Q: The target is the flagellar biosynthesis protein FliS from Hyphomicrobiales, and its sequence is: MPKRAVKQAGAGLVGEKVMTGNERAKAAYQETQAETSLHAGNAEEATLVVLGELLKSMRQFSENADPQGEKPEVRAHHFSRALTIIYALQSGLDLDRGGALSGKLFQIYEYARQALIKDLRSGRDDTVSSAYDALSEVLNAWQTAYQEGLDK
The starting binder, which serves as the first parent sequence, is: QKEEILKILEKQKKILEKQYEKQKEKLKEIKKKLGDDEEDKKFYKNLKEDQEKIMKMLLKRADKDIEEVEKE

This is the structural model for those sequences.
């Protein structure tokens, strides 16, 4: 019985530990992620879409950050949506192909999480705007790398 | 206001708990796709432990955020 060819490779985890694992199990996880995504063709594309949606909600939160503003329900909705996405991204990094890059991504997502909570409490948007800029750079770099992978 | 912020953070913690349950189901699906050899068993054990560590850390941070607001 031929086994499916899956290279052994580790996936990085944010913080002190690089997650290691066999490539077959990593491929199985990525396949499961792709199968549960109704609108994306693979796990990498799904992550890019989700990151774009995070930025959209962070912008909406920032534009409505004043709790005394006209749209407090929009503020609360997009805070919750952004944080939901951040938690999903942070919990999904252990199977990404780039261990060291995954660790940096986890830290940037944590920065965004803390920025959202800080600005929720303060009613300002200066920390979220900085996190937005950092995540925008990550999205741009990821999109470029993904597109270069397709062109090969 | 403090009470409104606490409501939002408490709701977000419950959403995180639901995400943890969804991650457990995803791990079960991965286990079904793995073989019975010791490499796959070890990888699954490590993956499950790392996922649990991450989710428990996120829940702990969510609790800390709530506690910090309550202390104000």
């Amino acid at each position: 019985m031929p086994k499916r060819a899956v290279k052994q490779a580790g996936a990085g985890l944010v913080g002190e530990k690089v997650m290691t694992g066999n490539e077959r199990a990593k491929a199985a996880y990525q396949e499961t992620q792709a199968e549960t995504s109704l609108h994306a063709g693979n796990a990498e594309e799904a992550t890019l879409v989700v990151l774009g949606e995070l930025l959209k909600s962070m912008r909406q939160f920032s534009e409505n950050a004043d709790p005394q503003g006209e749209k407090p329900e929009v503020r609360a909705h997009h805070f919750s949506r952004a944080l939901t996405i951040i938690y999903a991204l942070q919990s999904g990094l252990d199977l990404d192909r780039g261990g060291a890059l995954s660790g940096k991504l986890f830290q940037i997502y944590e920065y965004a999480r803390q920025a959202l909570i800080k600005d929720l409490r303060s009613g300002r948007d200066d920390t979220v705007s900085s996190a937005y800029d950092a995540l925008s750079e990550v999205l741009n770099a990821w999109q470029t790398a993904y597109q270069e992978g397709l062109d090969k | 206001q403090k009470e409104e912020i606490l409501k939002i953070l408490e709701k977000q913690k419950k959403i995180l708990e639901k995400q943890y349950e969804k991650q457990k189901e995803k791990l079960k699906e991965i286990k079904k796709k793995l073989g019975d050899d010791e490499e796959d068993k070890k990888f699954y054990k490590n993956l499950k432990e790392d996922q649990e560590k991450i989710m428990k850390m996120l829940l702990k941070r969510a609790d800390k955020d709530i506690e910090e607001v309550e202390k104000e």
Every effect on binding discussed here rests on a computed interface score, not an experiment, and the structures are modelled too. The first candidate carries two swaps on the binder's second helix, F43Y and L58K. Do they render the binder less effective at binding the target?

A: Yes, much less effective, by prediction. In the parent sequence, F43 rests against the target's G21, N22 and A25, while L58 sits against Y87 and Q90. The candidate's modelled complex is too uncertain to show what Y43 or K58 touches. A likely contributor is K58, which puts a charge where a greasy side chain had met Y87, but the pair was tested together. The parent sequence is unchanged.

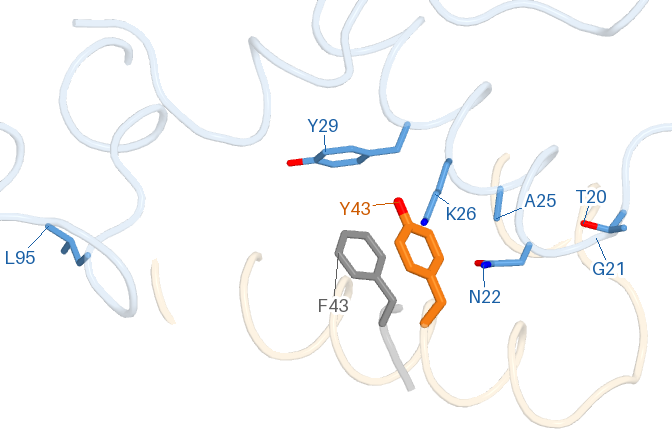
Close-up of F43Y, with the old side chain in gray, the new one in orange and target residues including G21, N22 and A25 in blue. Only one of the repeated predictions is pictured each time, with dashes for its possible hydrogen bonds; a bond that most other predictions lack is treated as absent in the text.

Q: The next candidate returns to L58 with a milder swap, L58V, and adds R61K one turn further along helix 2. Will L58V and R61K let the binder engage the target more strongly?

A: No, far less strongly, according to the model. L58 covers the target's Y87 and Q90. R61 lies against E110 and R113, forming a salt bridge with E110 while sitting close to the like charge of R113. Neither replacement is placed with confidence, so their contacts can't be read. Valine is greasy but smaller than leucine, which may leave Y87 less well covered. Lysine keeps the positive charge, so charge alone doesn't account for the drop. Neither swap is kept.

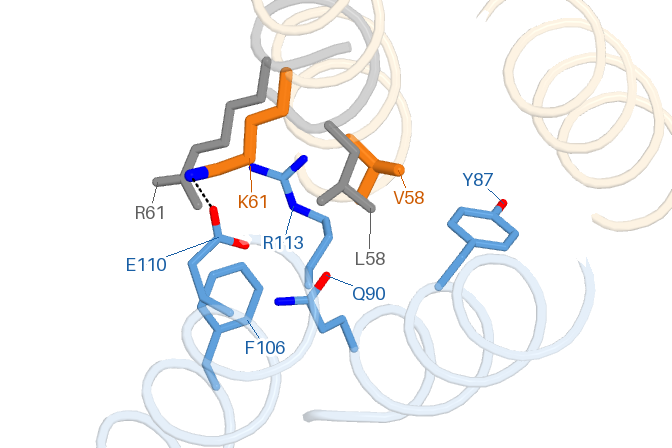
Close-up of R61K and L58V, with the target's Y87, Q90, F106, E110 and R113.

Q: Now to helix 1, with Q12G and Q23R. Explain what they do to the binding of the binder.

A: They are predicted to impair it severely. Q12 touches the target's S80 and L83 and hydrogen-bonds to T84; G12 has only slight contact with L83 and Y87. At the other site, Q23 hydrogen-bonds to S91, and R23 still does so, now to that residue's backbone. Small contacts also shift elsewhere: I30 loses A28 and F43 loses G21, while I8 gains A76. The loss of a side chain at position 12 is the likelier problem, though the two swaps aren't separated. The parent sequence stands.

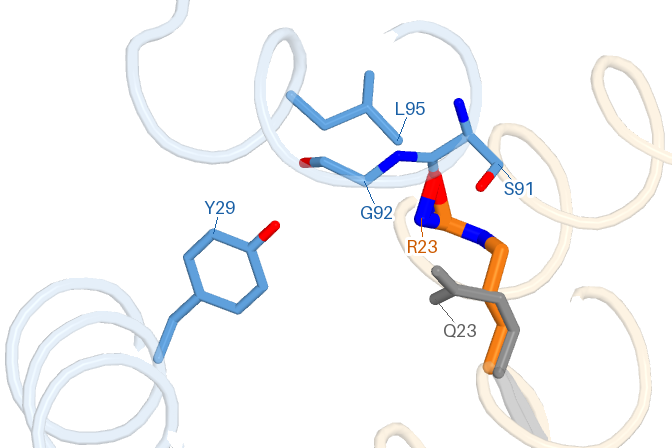
Close-up of Q23R, with the target's Y29, S91, G92 and L95.

Q: Next come Q19T in the middle of helix 1 and V69D near the end of helix 2. Is binding gained or reduced with this pair?

A: Reduced, and by a wide margin in the prediction. Q19 hydrogen-bonds to the backbone of the target's T84, whereas the shorter T19 makes no lasting contact. V69 rests against R121, and D69 exchanges that for a salt bridge with the same residue. Q12 also loses its hydrogen bond to T84. The new salt bridge evidently doesn't make up for the losses, and T19 may simply be too short. Neither swap is carried forward.

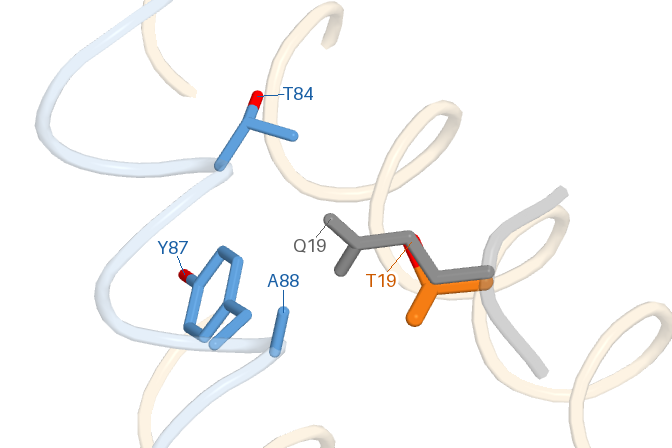
Close-up of Q19T, with the target's T84, Y87 and A88.

Q: Consider Q23S on helix 1 with Q51Y on helix 2. Does the pair make this a better binder?

A: No, a worse one, by a clear but less drastic margin in the prediction. Q23 hydrogen-bonds to the target's S91, and S23 has no lasting contact at all. Q51 only grazes Y29, S91 and D94 in the parent sequence, while Y51 settles against S91. So one contact to S91 replaces another. Serine's short side chain probably costs reach at position 23, but the contacts don't say how much each swap matters. The parent sequence is kept.

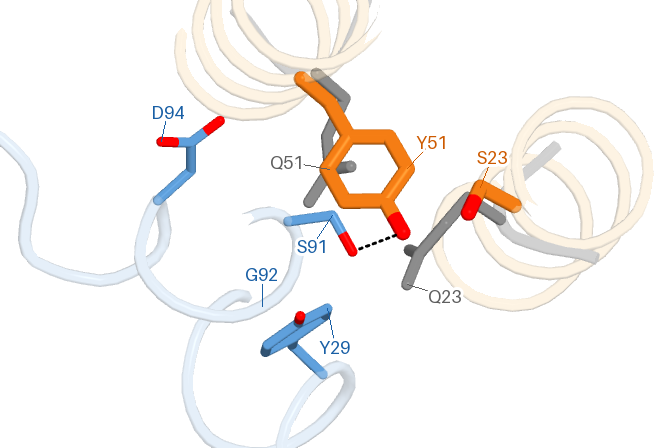
Close-up of Q51Y and Q23S, with the target's Y29, S91, G92 and D94.

Q: The following candidate places two aromatics on helix 2, L47F and R61Y. Is this variant predicted to bind the target more strongly?

A: No, it appears to bind far more weakly. L47 has just a light contact with the target's D94. R61 lies against E110 and R113 and pairs with E110 through opposite charges. The model doesn't settle on a pose for either aromatic. Y61 can't keep the salt bridge to E110, which may be part of the cost, and F47 brings extra bulk to a site with little contact. Both swaps are dropped.

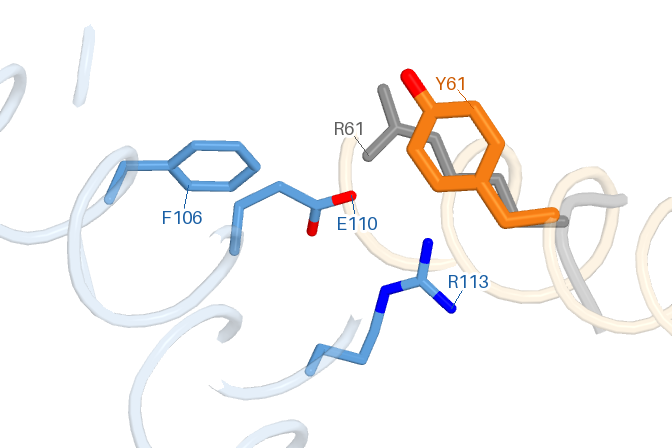
Close-up of R61Y, with the target's F106, E110 and R113.

Q: Position 47 comes up again with L47W, alongside Q23V on helix 1. Do these swaps render the binder less effective at binding the target?

A: Yes, much less effective, the model suggests. Q23 gives up its hydrogen bond to the target's S91, since valine's side chain can't form one. L47 touches only D94, and lightly. With the modelled interface uncertain, the surroundings of V23 and W47 are unknown. The loss of polarity at position 23 is a reasonable suspect, and the large W47 may be another. The parent sequence remains the start.

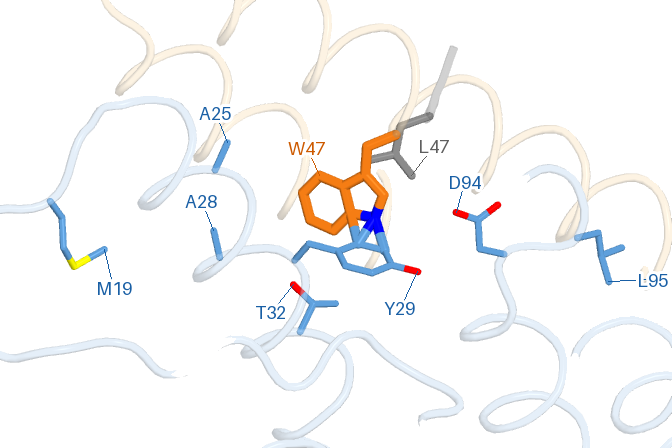
Close-up of L47W, with target residues including A25, A28, Y29, D94 and L95.

Q: Two conservative swaps follow: L9I on helix 1 and D40E near the start of helix 2. Will they let the binder engage the target more strongly?

A: No, far less strongly, by prediction. L9 sits against the target's F79, and D40 forms a salt bridge with R24. Isoleucine is as greasy as leucine and glutamate carries the same charge as aspartate, so chemical type alone doesn't explain the result. The difference may lie in side-chain shape or length, but the candidate's pose is too unsure to show it. Neither swap is kept.

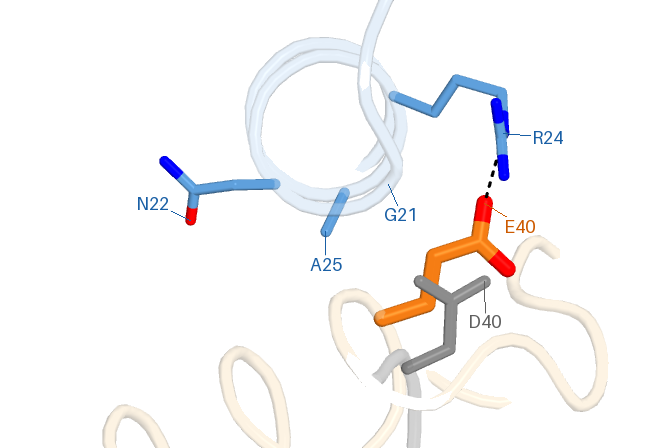
Close-up of D40E, with the target's G21, N22, R24 and A25.

Q: Next is K33E, at the end of helix 1, with Q51H on helix 2. Explain what they do to the binding of the binder.

A: They are expected to impair it badly. K33 lies against the target's A28, hydrogen-bonds to T32 and forms a salt bridge with E35. E33 reverses the charge, so it would face E35 with a like charge, a plausible reason for the drop. Q51 makes only slight contact with Y29, S91 and D94, and the model can't confidently place H51. The parent sequence is unchanged.

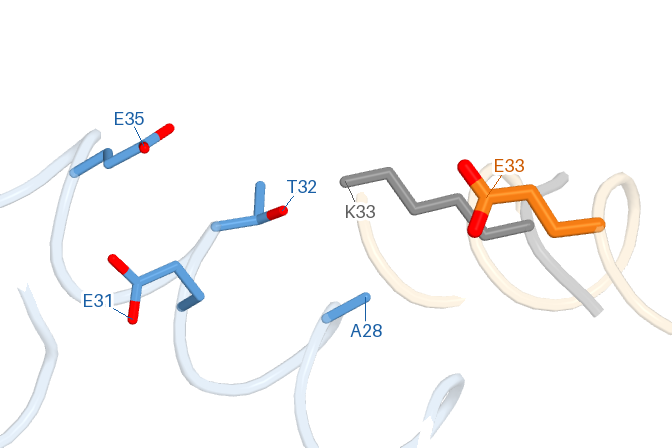
Close-up of K33E, with the target's A28, E31, T32 and E35.

Q: Another candidate pairs Q12R on helix 1 with E72Y at the binder's tail end. Is binding gained or reduced?

A: Reduced, and heavily, in the prediction. Q12 touches the target's S80 and L83 and hydrogen-bonds to T84. E72 forms a salt bridge with R121, which an uncharged tyrosine can't do. That lost charge pairing may contribute, as may the longer, charged R12, but no confident pose exists to weigh one against the other. Both swaps are set aside.

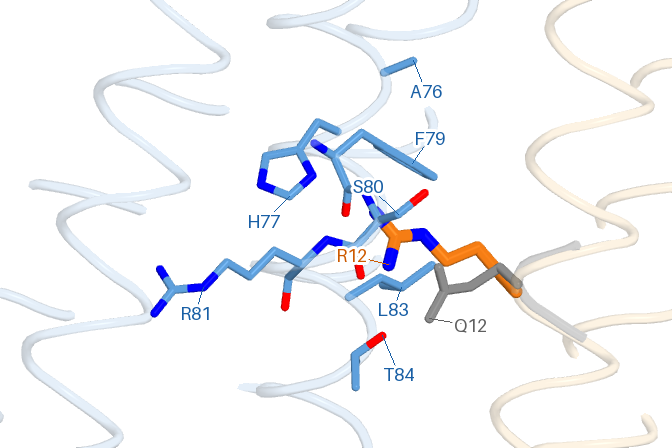
Close-up of Q12R, the variant laid onto the earlier design's pose, with target residues including F79, S80, L83 and T84.

Q: Near the end of helix 1, I30V and K33H come together. Does this pair make the binder a better one?

A: No, a far worse one, by prediction. I30 rests against the target's A28 and Y29; V30 keeps Y29 but exchanges A28 for A25. K33 loses both its hydrogen bond to T32 and its salt bridge with E35, leaving H33 touching only A28. The loss of those polar contacts is the more visible change, though the pair can't be split. The parent sequence stays in place.

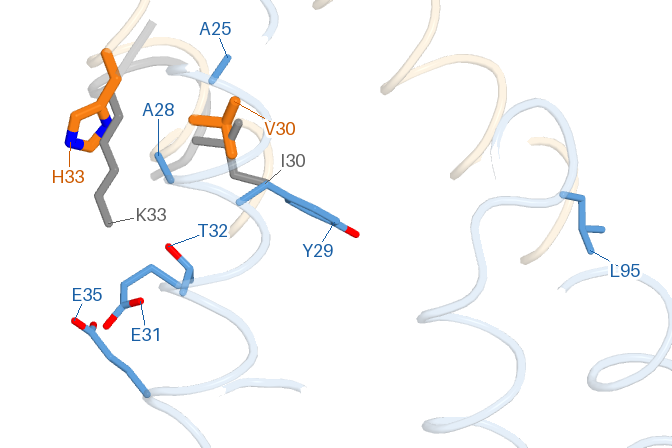
Close-up of K33H and I30V, with target residues including A25, A28, Y29, T32 and E35.

Q: F43Y returns, this time with E72D at the tail. Is this variant predicted to bind the target more strongly?

A: Yes, it appears to bind more strongly, by a clear margin. Y43 still rests against the target's N22 and A25, though it no longer touches G21. D72 keeps the salt bridge with R121 that E72 had. The listed contacts barely change, so they don't explain the gain, and the credit can't be divided. Since F43Y also featured in the failed pair with L58K, its partner evidently matters. Y43 and D72 both enter the new parent sequence.

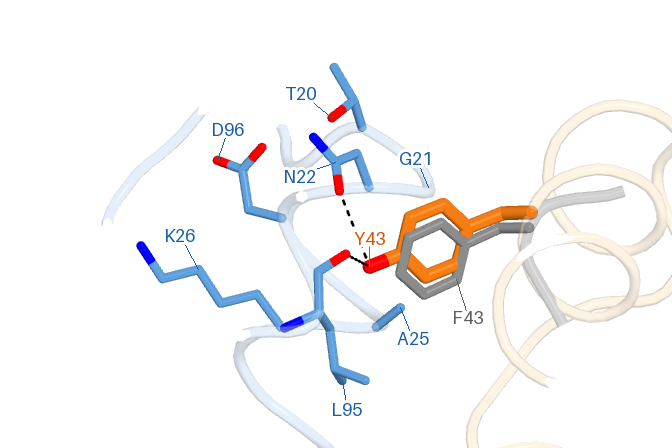
Close-up of F43Y, with target residues including G21, N22, A25 and L95.

Q: From that new parent sequence, Q23R is tried again on helix 1, now with D50N on helix 2. Do they render the binder less effective at binding the target?

A: No, more effective, by a clear margin in the prediction. R23 keeps the hydrogen bond to the target's S91 and adds one to the backbone of A88. D50 had a salt bridge with R97; N50 gives that up for hydrogen bonds to the backbone of L93 and L95, and it rests against D94. Removing a negative charge beside acidic D94 probably helps. Nearby, K53 gains a salt bridge with D96, while K26 loses its hydrogen bond to Q33. R23 and N50 are both carried forward, with the credit shared.

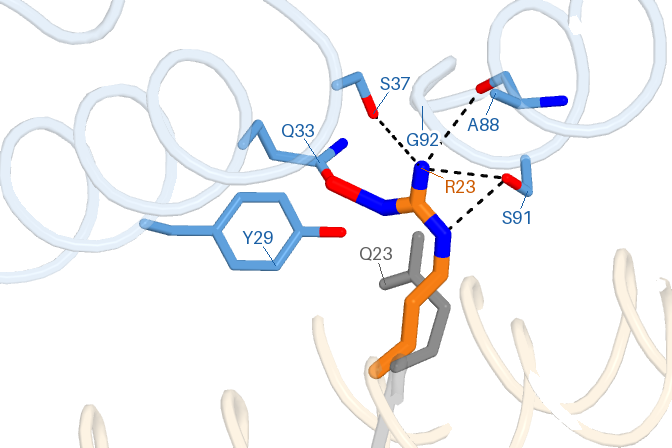
Close-up of Q23R, with target residues including Y29, Q33, A88 and S91.

Q: Two swaps at the start of helix 2 are next, E39Q and K42S. Will they let the binder engage the target more strongly?

A: No, about as strongly, according to the model. E39 only brushes the target's T20 and N22, and Q39 has no lasting contact. K42 touches nothing steadily before or after its change to serine. Q51 loses a hydrogen bond to Y29, with no clear effect on the outcome. These positions probably matter little because they lie at the margin of the contacts. The parent sequence keeps E39 and K42.

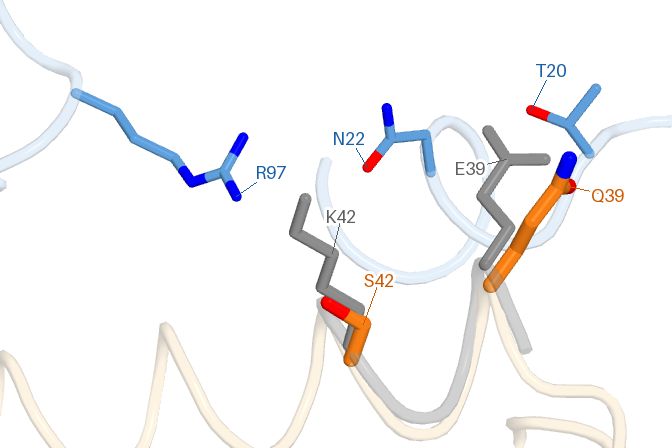
Close-up of E39Q and K42S, with the target's T20, N22 and R97.

Q: L9Y on helix 1 now joins D40N on helix 2. Explain what they do to the binding of the binder.

A: They are predicted to impair it severely. L9 sits against the target's F79. D40 touches G21, hydrogen-bonds to the backbone of N22 and forms a salt bridge with R24. Asparagine has no charge with which to keep that salt bridge, a likely part of the cost. Y9 is bulkier and more polar than leucine, but neither new side chain is confidently placed. Neither swap is kept.

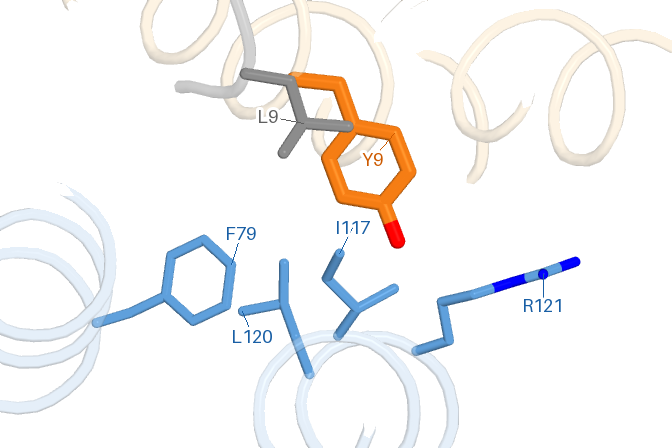
Close-up of L9Y, with the target's F79, I117, L120 and R121.

Q: Positions 33 and 51 are paired once more, as K33A and Q51E. Is binding gained or reduced?

A: Reduced, by a large margin in the prediction. In the current parent sequence K33 only skims the target's A28, and A33 loses even that. Q51 hydrogen-bonds to Y29 and to the backbone of S91; E51 holds on to Y29 alone. R23 also loses its hydrogen bond to S91, and I54 its contact there. The weakened grip around S91 is the plainest clue, though it may not be the whole cause. The parent sequence stays.

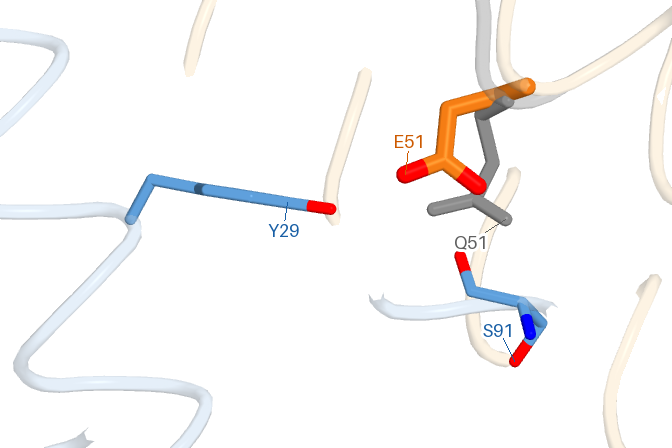
Close-up of Q51E, with the target's Y29 and S91.

Q: On helix 2, N50S and L58I are introduced together. Does this pair make the binder a better one?

A: No, a far worse one, the model indicates. N50's hydrogen bonds to the backbone of the target's L93 and L95 disappear, and S50 only grazes D94, L95 and D96. I58, by contrast, still covers Y87 and Q90 as L58 did. Hydrogen bonds from Q19 to T84, R23 to S91 and Q51 to Y29 are lost as well. Serine's shorter side chain at position 50 is the likelier culprit, without clearing I58. N50 and L58 remain.

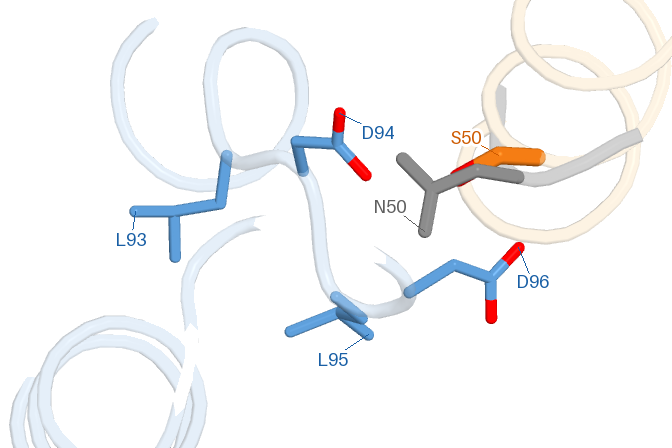
Close-up of N50S, with the target's L93, D94, L95 and D96.

Q: The next candidate combines Q19I on helix 1 with R61Q on helix 2. Is this variant predicted to bind the target more strongly?

A: Yes, it appears to bind more strongly, by a clear margin. Q19 had hydrogen-bonded to the backbone of the target's T84; I19 rests against Y87 instead. R61 gives up its contact and salt bridge with E110, and Q61 lies against R113. Some polar contacts go too, including R23's side-chain bond to S91 and Q51's to Y29. The greasy match between I19 and aromatic Y87 may outweigh these losses, but the swaps share the credit. I19 and Q61 both join the parent sequence.

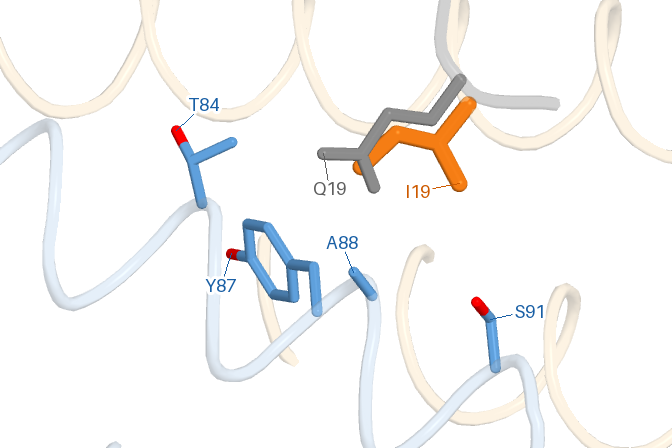
Close-up of Q19I, with the target's T84, Y87, A88 and S91.

Q: Which sequence is the best overall, and how does it compare with the starting binder?

A: It is this latest one, with Q19I, Q23R, F43Y, D50N, R61Q and E72D. It is predicted to bind far better than the starting binder, and its modelled interface is confident. The final sequence is: QKEEILKILEKQKKILEKIYEKRKEKLKEIKKKLGDDEEDKKYYKNLKENQEKIMKMLLKQADKDIEEVEKD

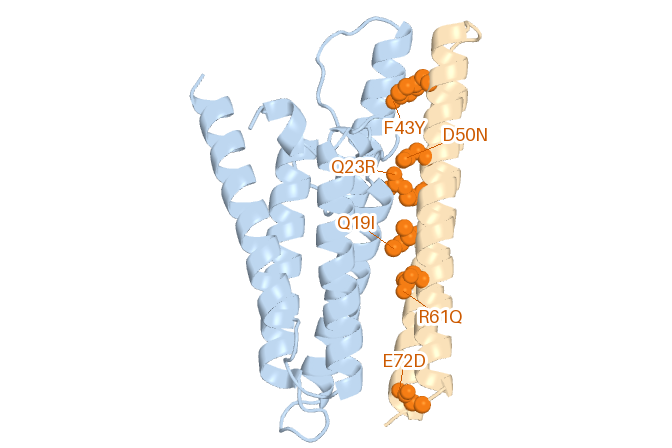
The whole final complex, with the target in pale blue, the binder in pale orange and the side chains that differ from the start as orange spheres.

Q: What, then, does this target want from a binder?

A: The predictions favor a greasy stripe along helix 1. I5, I8 and L9 cover the target's F79, L120 and R121, while L16 and I19 meet Y87. At position 9, both isoleucine and tyrosine came with large losses, each alongside a change at D40. Position 12 favors a polar, uncharged side chain that reaches S80 and T84; glycine and arginine both fared badly in pairs. Position 23 favors a long polar or positive side chain for S91, as serine and valine fell short.

On helix 2, leucine is the safest choice at position 58, since lysine, valine and isoleucine all appeared in failing pairs. Asparagine suits position 50, where it reaches the backbone of L93 and L95. Glutamine is favored at 61, though only in company with I19. Acidic side chains at 65 and 72 suit the target's basic R113 and R121, but V69 is better left greasy.

The predictions advise against large aromatics at 47, and against replacing K33 or Q51, where every swap tried came with a loss. Because swaps always came in pairs, these are leanings rather than proven rules, and whether any of these designs really binds is unknown.